Client: The target is a membrane protein from Aliidongia, possibly just one domain of it.

Target sequence: MIAKFWKTFVAGLVLAVASTGAYAQVQQMGATPKPDDLIKALKPDAGAPGALSVRGIRVLNATPGGATAAAHPSAVALDVKFALGSADLTDAARQTIGQLAKAIKSDQLAPYRFQLSGHTDSTGKPDANMELSQRRAEAVKAYLVDNLGVAADRLQAVGRGQEEPLDPAHPESGVNRRVQVAILGAK

Starting minibinder: NPRLRRQIRYAILRLILQFRRFIRHVRKAARKGGGPGAKKDIADLKSDIRDMRETIAELRAIIAALAAQ

Co-folded model of the target and the binder:
């Protein structure tokens, strides 16, 4: 009974989050996002209706339903530049991460923890891309913590490899190479 | 179930990378021997341990789900 309920509950939740609708709710924030735009995109949207268009970003309609169930559909895709096949941060990546740090350290986001997920395109071997994406997510976390003063316990770094393309129709596209930021909940 | 087996492989990879980071931080803290930044070094180690514990909990859940099939 409990195992069947858990399997059905987990499968339903993963399907709802991992569906094409979940990818359509990810806000793309180029290489130079403003901290205020990041704050608005990441802040939990407790039942607010409508979509808001932000610089180079499409914000889809808020998920209808309870605030706790829909509190985490908001994700921001950042164009964090890495050297080819590397987790070494470029100067452009450091600037992008700097804007994220300003948002994370703001009073509005201070109560929250965040997941940093690394994503690759479909070129290369899947297990190598999983390792690379994990190392890239960890490099972003390390820079936020060591250089920009973000508390380490506010951040979780995970690699997703090529398994969650932003554009599933073009899995080799560079748009899939990104770092996503999403709320994990309160500290 | 090939999905669960992939999830196990990826969680193990993540744990290995988390452990390597933890070891680097332990070596860094040991070389400094305290002083300025010691509180941050301890906080970083605590965060590393929490990350590994969360990944181990995930692994246990996936293994339990696989065994229930």
């Amino acid at each position: 009974m409990i195992a069947k309920f858990w399997k059905t509950f987990v499968a339903g939740l993963v399907l709802a989050v991992a569906s094409t609708g979940a990818y359509a709710q990810v806000q793309q924030m180029g290489a130079t996002p403003k901290p205020d735009d990041l704050i608005k995109a990441l802040k939990p949207d407790a039942g607010a209706p409508g979509a808001l268009s932000v610089r180079g970003i499409r914000v889809l309609n808020a998920t209808p339903g309870g605030a706790t169930a829909a509190a985490h559909p908001s994700a921001v895709a950042l164009d964090v530049k890495f050297a080819l096949g590397s987790a070494d941060l470029t100067d452009a990546a450091r600037q992008t991460i700097g804007q994220l740090a300003k948002a994370i350290k703001s009073d509005q986001l201070a109560p929250y923890r965040f997941q940093l997920s690394g994503h690759t395109d479909s070129t290369g071997k899947p297990d190598a891309n999983m390792e690379l994406s994990q190392r890239r997510a960890e490099a972003v976390k390390a820079y936020l913590v060591d250089n920009l003063g973000v508390a380490a316990d506010r951040l979780q770094a995970v690699g997703r490899g090529q398994e969650e393309p932003l554009d599933p129709a073009h899995p080799e596209s560079g748009v899939n190479r990104r770092v996503q930021v999403a709320i994990l909940g309160a500290k | 179930n090939p999905r669960l087996r992939r999830q196990i492989r990826y969680a193990i990879l993540r744990l290995i990378l988390q452990f390597r980071r933890f070891i680097r931080h332990v070596r860094k803290a040991a070389r400094k021997g305290g002083g300025p930044g010691a509180k941050k070094d301890i906080a970083d180690l605590k965060s590393d341990i929490r990350d590994m514990r969360e990944t181990i909990a995930e692994l246990r859940a996936i293994i339990a789900a696989l065994a229930a099939q």

Consultant: All structures and binding changes here come from computational prediction, not measurement.

Client: Compare N1S+Y10N with the starting sequence: which is predicted to bind more tightly?

Consultant: Neither; they look equivalent, so the start remains the parent sequence. In the binder's first helix, Y10 lies against target M130 and E163 and hydrogen-bonds to E163. The smaller N10 keeps only M130, and the pose shifts, trading some contacts for others. Binder position 1, in a loop, makes no lasting contact either way.

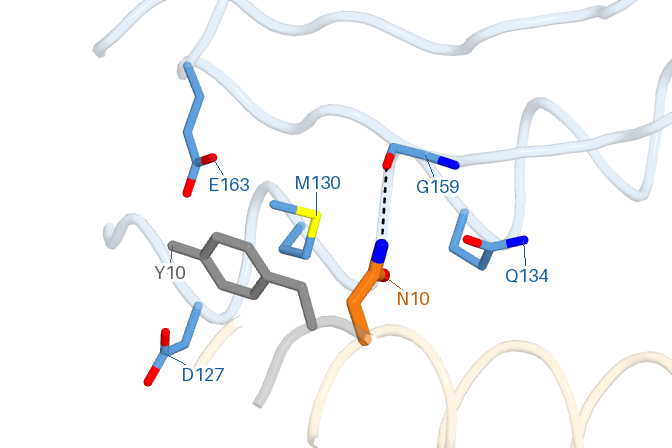
Y10N near target M130 and E163, with the old side chain gray, the new one orange and target residues blue. The close-ups each come from a single predicted structure, whose polar contacts are dashed; only those that persist from model to model count as bonds in the text.

Client: Is R9L+Y10S+D51N likely to harm binding?

Consultant: Yes, it is predicted to be harmful, and the design has no reliable placement. It removes the side chains behind two salt bridges, binder R9 to target D127 and second-helix D51 to target K141, along with the Y10 ring. Any of these losses could be responsible.

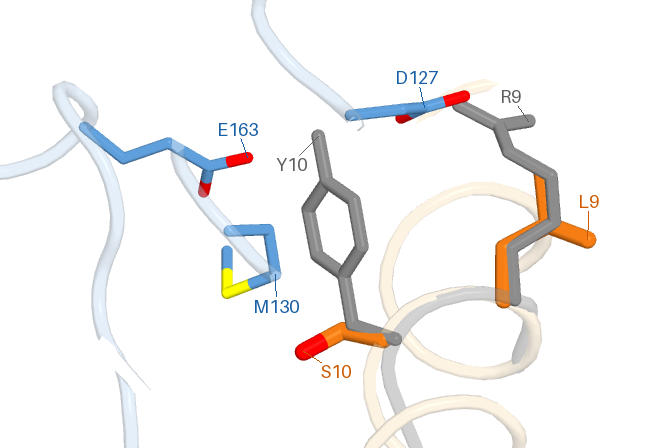
Y10S and R9L, laid onto the earlier pose, near target D127, M130 and E163.

Client: Would Y10N+R21T make a stronger or weaker binder?

Consultant: Stronger, by prediction, and it becomes the parent sequence. In the first helix, R21 forms a salt bridge with target E138 but sits near the positive target K141. T21 hydrogen-bonds to E138 without that repulsion. N10 keeps M130, and in the shifted pose binder R14 bonds to the target's G159 backbone and binder S47 to K141. Since Y10N brings no gain alongside N1S, I suspect R21T matters, though it is never tested alone.

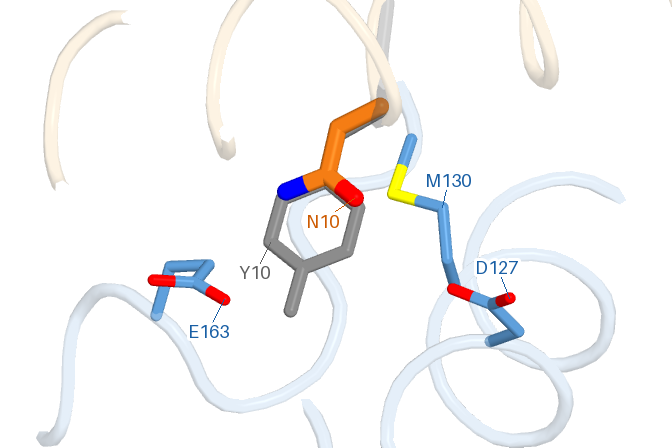
Y10N near target D127, M130 and E163, with the old binder laid onto the new pose.

Client: Does L15E+A43N+R53K retain, exceed or fall short of the parent's predicted binding?

Consultant: It falls far short, with no dependable pose. Binder L15 and R53 have no stable target contacts, and A43 only grazes target A152, so the contacts explain little. A charge replacing leucine might disturb the binder's own fold.

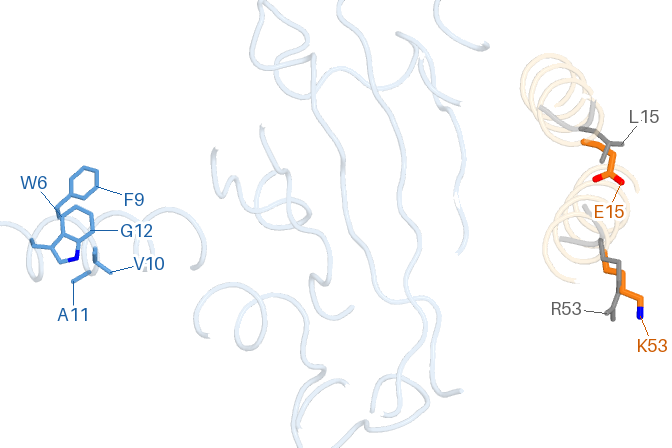
L15E and R53K, with target W6, F9 and V10 among the residues drawn.

Client: Which should bind more tightly, R6V+L13M+D51E or the parent?

Consultant: The parent is predicted to, by far; this design finds no convincing pose. Three binder contacts are disturbed together: R6's salt bridge to target E163, L13's fit against target D127 and M130, and D51's salt bridge to target K141. I cannot single one out.

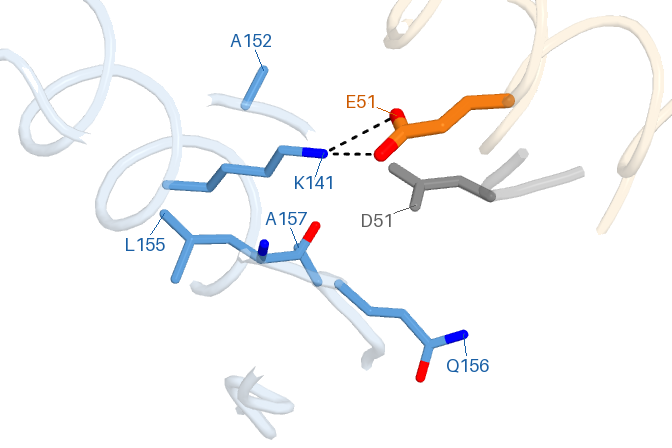
D51E near target K141, L155 and Q156.

Client: Is L13V alone likely to be harmful?

Consultant: Yes, severely so in the prediction, which no longer places the binder reliably. L13 reaches from the first helix to target D127 and M130. Valine is also hydrophobic, but it is shorter and may fail to fill that space.

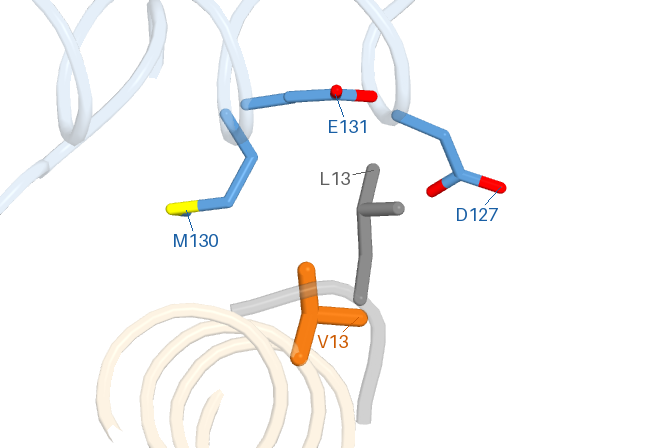
L13V beside target D127, M130 and E131.

Client: With D44N, would you expect a stronger or weaker binder?

Consultant: Stronger, the model says, and this becomes the parent sequence. D44, in the second helix, puts a negative charge near target D146. N44 is similar in size but neutral, and only brushes target V145, D146 and A152. The pose shifts, bringing binder K40 against V145 while binder R50 loses its bond to the target's D153 backbone. Relief of repulsion is the likeliest explanation.

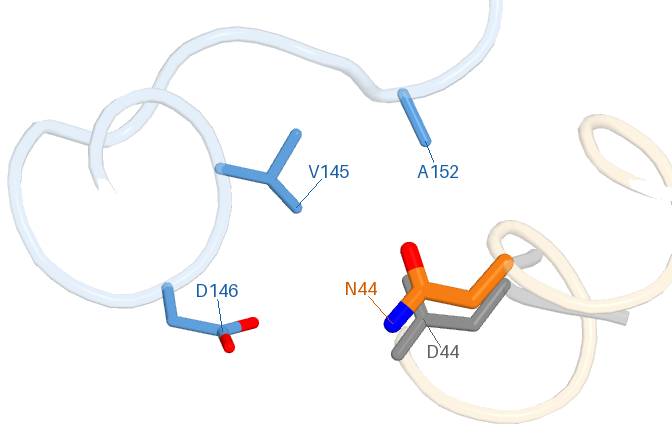
D44N near target V145, D146 and A152.

Client: Does D51F match, exceed or fall short of the parent?

Consultant: Its predicted binding falls far short, and no pose is trustworthy. Binder D51 pairs with target K141 and rests against Q156. Phenylalanine removes the charge and adds a bulky ring, which probably suits this polar site poorly.

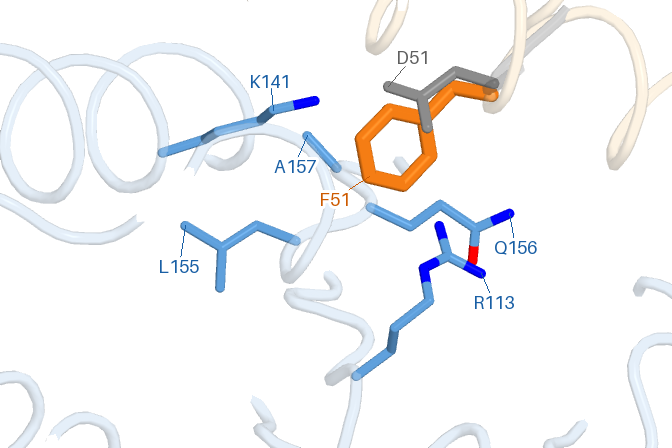
D51F, laid onto the earlier pose, near target R113, K141 and Q156.

Client: Between N1S+L13I+I62L and the parent, which looks tighter?

Consultant: The new design is predicted tighter and becomes the parent sequence. Binder I13 keeps leucine's contacts with target D127 and M130 and adds E131. Binder R6 gains a salt bridge to D127, and R50 recovers its backbone bond. Binder positions 1 and 62 stay off the interface, making L13I a plausible but unproven cause. Isoleucine branches like valine, so valine's problem may be size.

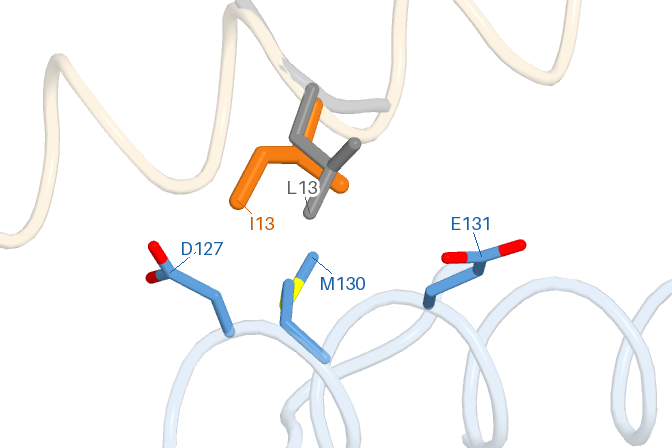
L13I beside target D127, M130 and E131, with the old binder laid onto the new pose.

Client: Would I16R+F22Y+R24K be expected to hurt binding?

Consultant: No, it is predicted to help, and this is now the parent sequence. None of these first-helix positions holds a target contact before or after. The one addition is binder L17 meeting target R135, so the effect may be indirect; the contacts don't settle it.

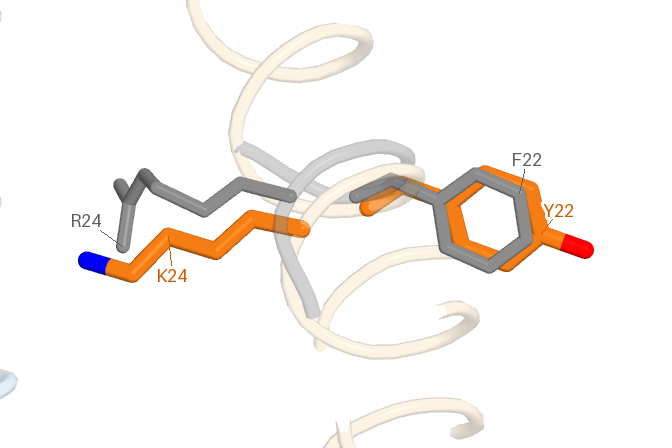
F22Y and R24K, with no target residue close enough to draw.

Client: Is R9E+A57Q+R60Y a stronger or weaker binder?

Consultant: Weaker, as modelled. Binder R9 forms a salt bridge with target D127, whereas E9 sets like charges together. Binder positions 57 and 60 stay clear of the target, so the charge reversal is the main suspect. The shifted pose gives binder R16 a salt bridge to target E131, apparently not enough to compensate.

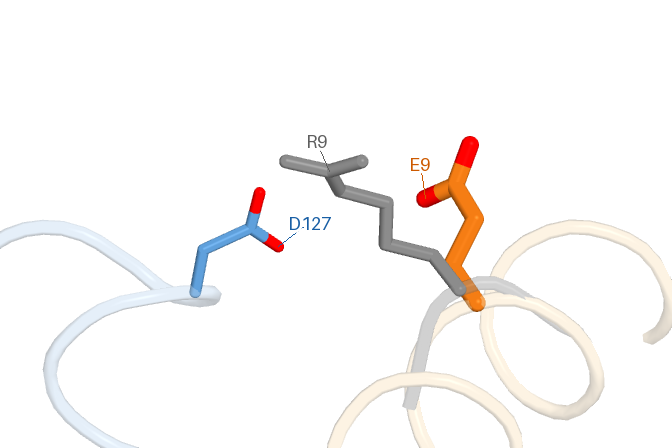
R9E beside target D127.

Client: Does N10F+R50K keep, exceed or fall below the parent's binding?

Consultant: It falls far below in the prediction. Binder F10 spreads beyond target M130 to P126, D127 and E163, but the pose shifts, breaking the bonds from binder R6 to D127 and binder T21 to E138. K50 loses arginine's hold on target D153 while remaining near the positive R113. Either substitution could be responsible, and touching more residues does not guarantee a better fit.

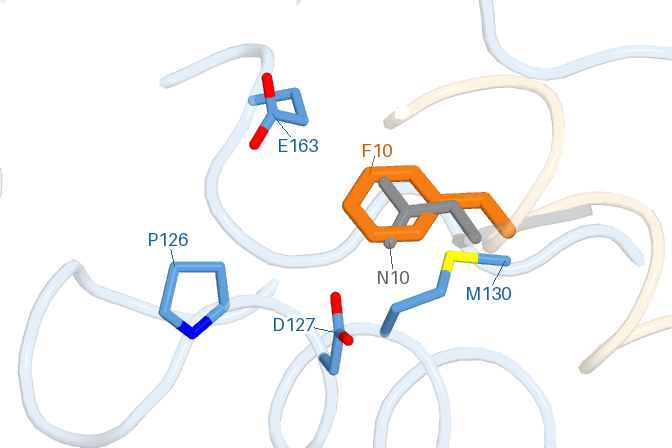
N10F among target P126, D127, M130 and E163.

Client: Which is favored to bind more tightly, R6H+A57H+E58D or the parent?

Consultant: The parent, by a wide predicted margin. Binder H6, shorter and largely uncharged, hydrogen-bonds to target E163 but lacks R6's salt bridge to D127. The pose moves and binder R14 leaves target M130. Binder positions 57 and 58 make no lasting contact, which points toward R6H without isolating it.

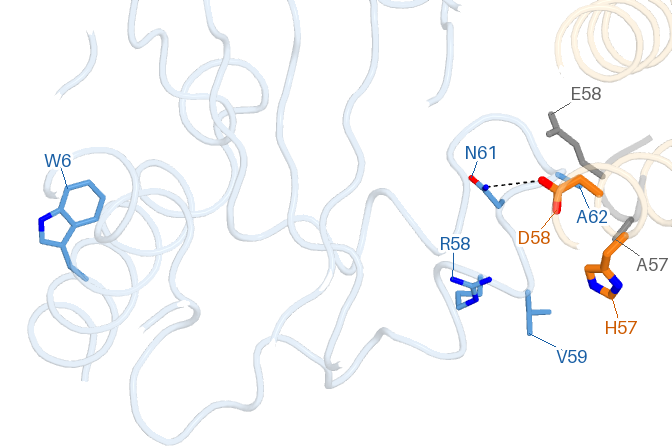
E58D and A57H, with target W6, R58 and V59 among the residues drawn.

Client: Is N10R+D51E likely to do harm?

Consultant: Yes, great harm is predicted, with no credible pose. R10 brings a long, charged side chain to where N10 meets target M130. E51 keeps its charge, but its extra length may misalign the pairing with target K141. Both designs containing D51E fare badly, though each carries other substitutions.

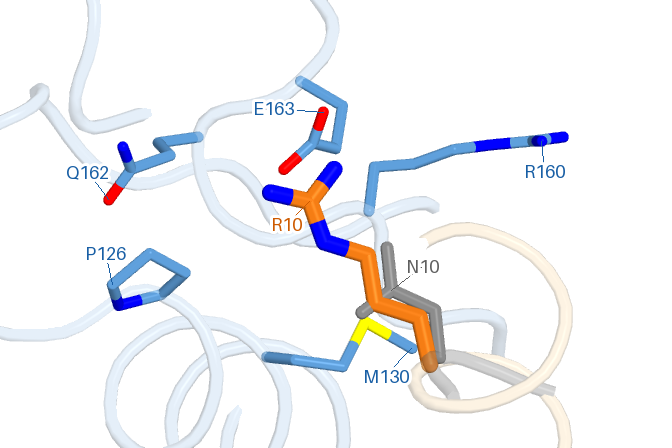
N10R, laid onto the earlier pose, near target M130, R160 and E163.

Client: Would you call R6K+Q18K stronger or weaker?

Consultant: Much weaker, by prediction. Binder K6 forms a salt bridge with target E163 instead of D127. In the first helix, Q18 only skims target Q134, E138 and A157, while K18 bonds to the A157 backbone. The pose shifts, though, and binder R14 loses both target M130 and its bond to G159.

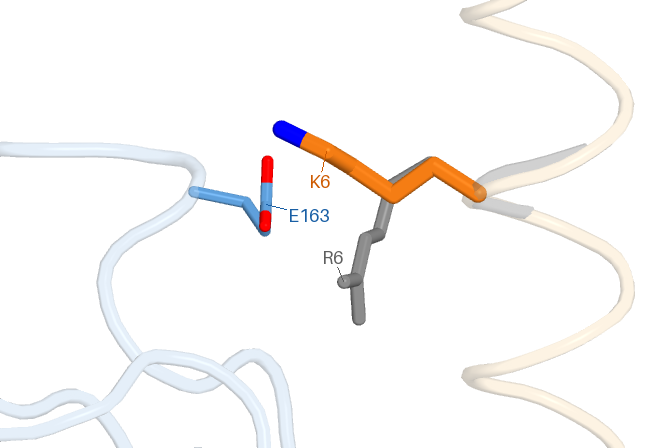
R6K near target E163, with the old binder laid onto the new pose.

Client: And does R6K alone retain, exceed or fall short of the parent's binding?

Consultant: It falls short in the model, though less than the pair does. K6 again pairs with target E163 and gives up D127. Arginine's broader charged group probably lets it engage both, and the comparison suggests that Q18K adds a cost of its own.

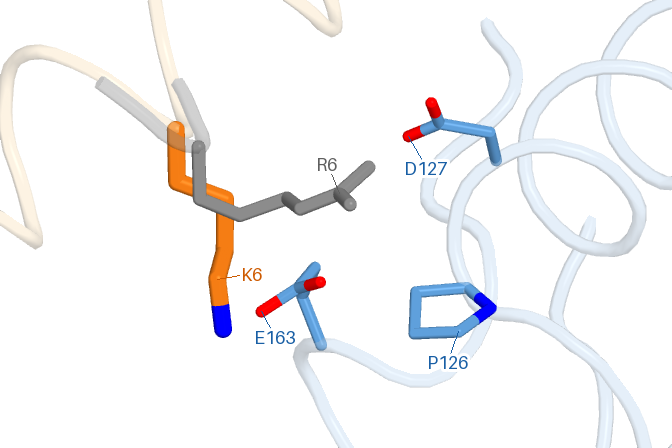
R6K near target P126, D127 and E163.

Client: Compare A30I with the parent: which should bind more tightly?

Consultant: Neither; their predicted binding is about equal, so the parent sequence stays. This first-helix position is away from the target with either side chain. The only new contact is binder R50 against target R113.

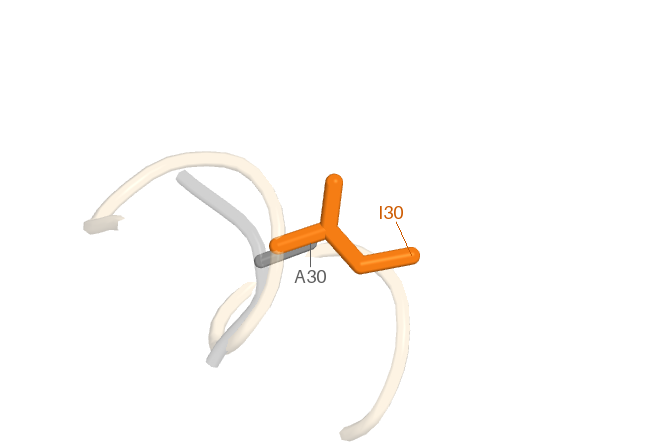
A30I, with no target residue close enough to draw.

Client: Is R9N+N10V+A61M likely to be harmful?

Consultant: Yes, very harmful according to the prediction. Binder N9 hardly reaches target D127 and has no charge to pair with it. V10 still meets target M130, but M61, in the second helix, loses alanine's contact with target W6. The pose shifts, taking binder I13 and R14 off M130. The blame cannot be divided among the three.

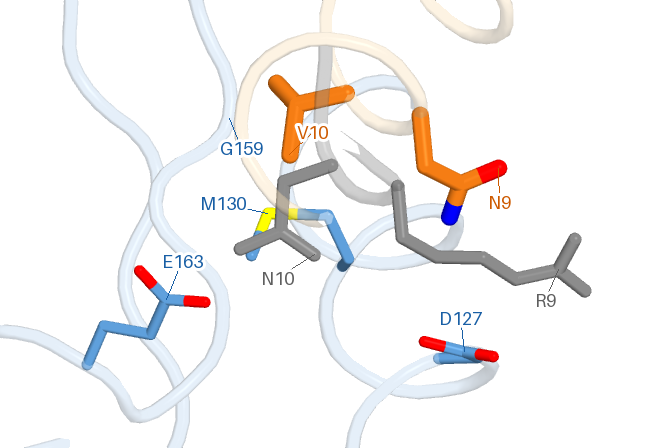
N10V and R9N near target D127, M130 and E163.

Client: Which design is best overall, and what does this target want?

Consultant: The best carries N1S+Y10N+L13I+I16R+R21T+F22Y+R24K+D44N+I62L. It is predicted to bind far better than the start, with a confidently modelled interface.

Final sequence: SPRLRRQIRNAIIRLRLQFRTYIKHVRKAARKGGGPGAKKDIANLKSDIRDMRETIAELRALIAALAAQ

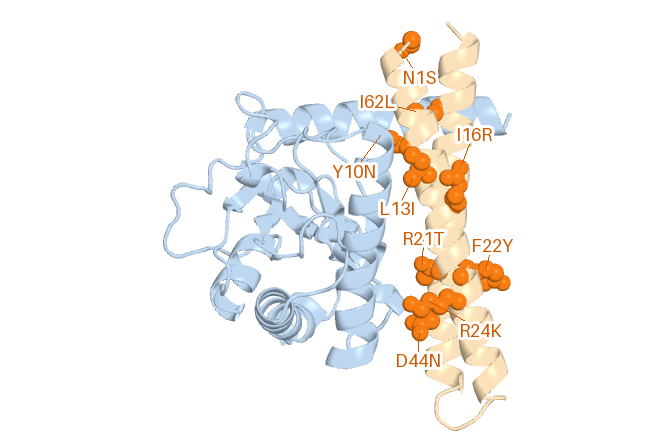
The final complex, with the target pale blue, the binder pale orange and side chains that differ from the start as orange spheres.

Consultant: On the binder's first helix, the predictions favor arginines at 6 and 9 facing target D127; even lysine at 6 does worse. They favor hydrophobic packing, with I13 against target M130 and L17 along target E131, Q134 and R135, while R14 bonds to the target's G159 backbone. Small polar residues suit binder positions 10 and 21, by target M130 and E138, although that evidence comes from combined substitutions.

On the second helix, they favor aspartate at 51 for target K141 and neutral asparagine at 44 near target D146. Binder K40, S47, R50 and E54 add polar contacts with target D146, K141, D153 and Q156, respectively.

The predictions argue against acidic side chains facing target D127 or D146, shrinking binder position 13 to valine, and putting a bulky ring at 51. Treat positions outside the interface with care too, since substitutions there can also move the predicted binding.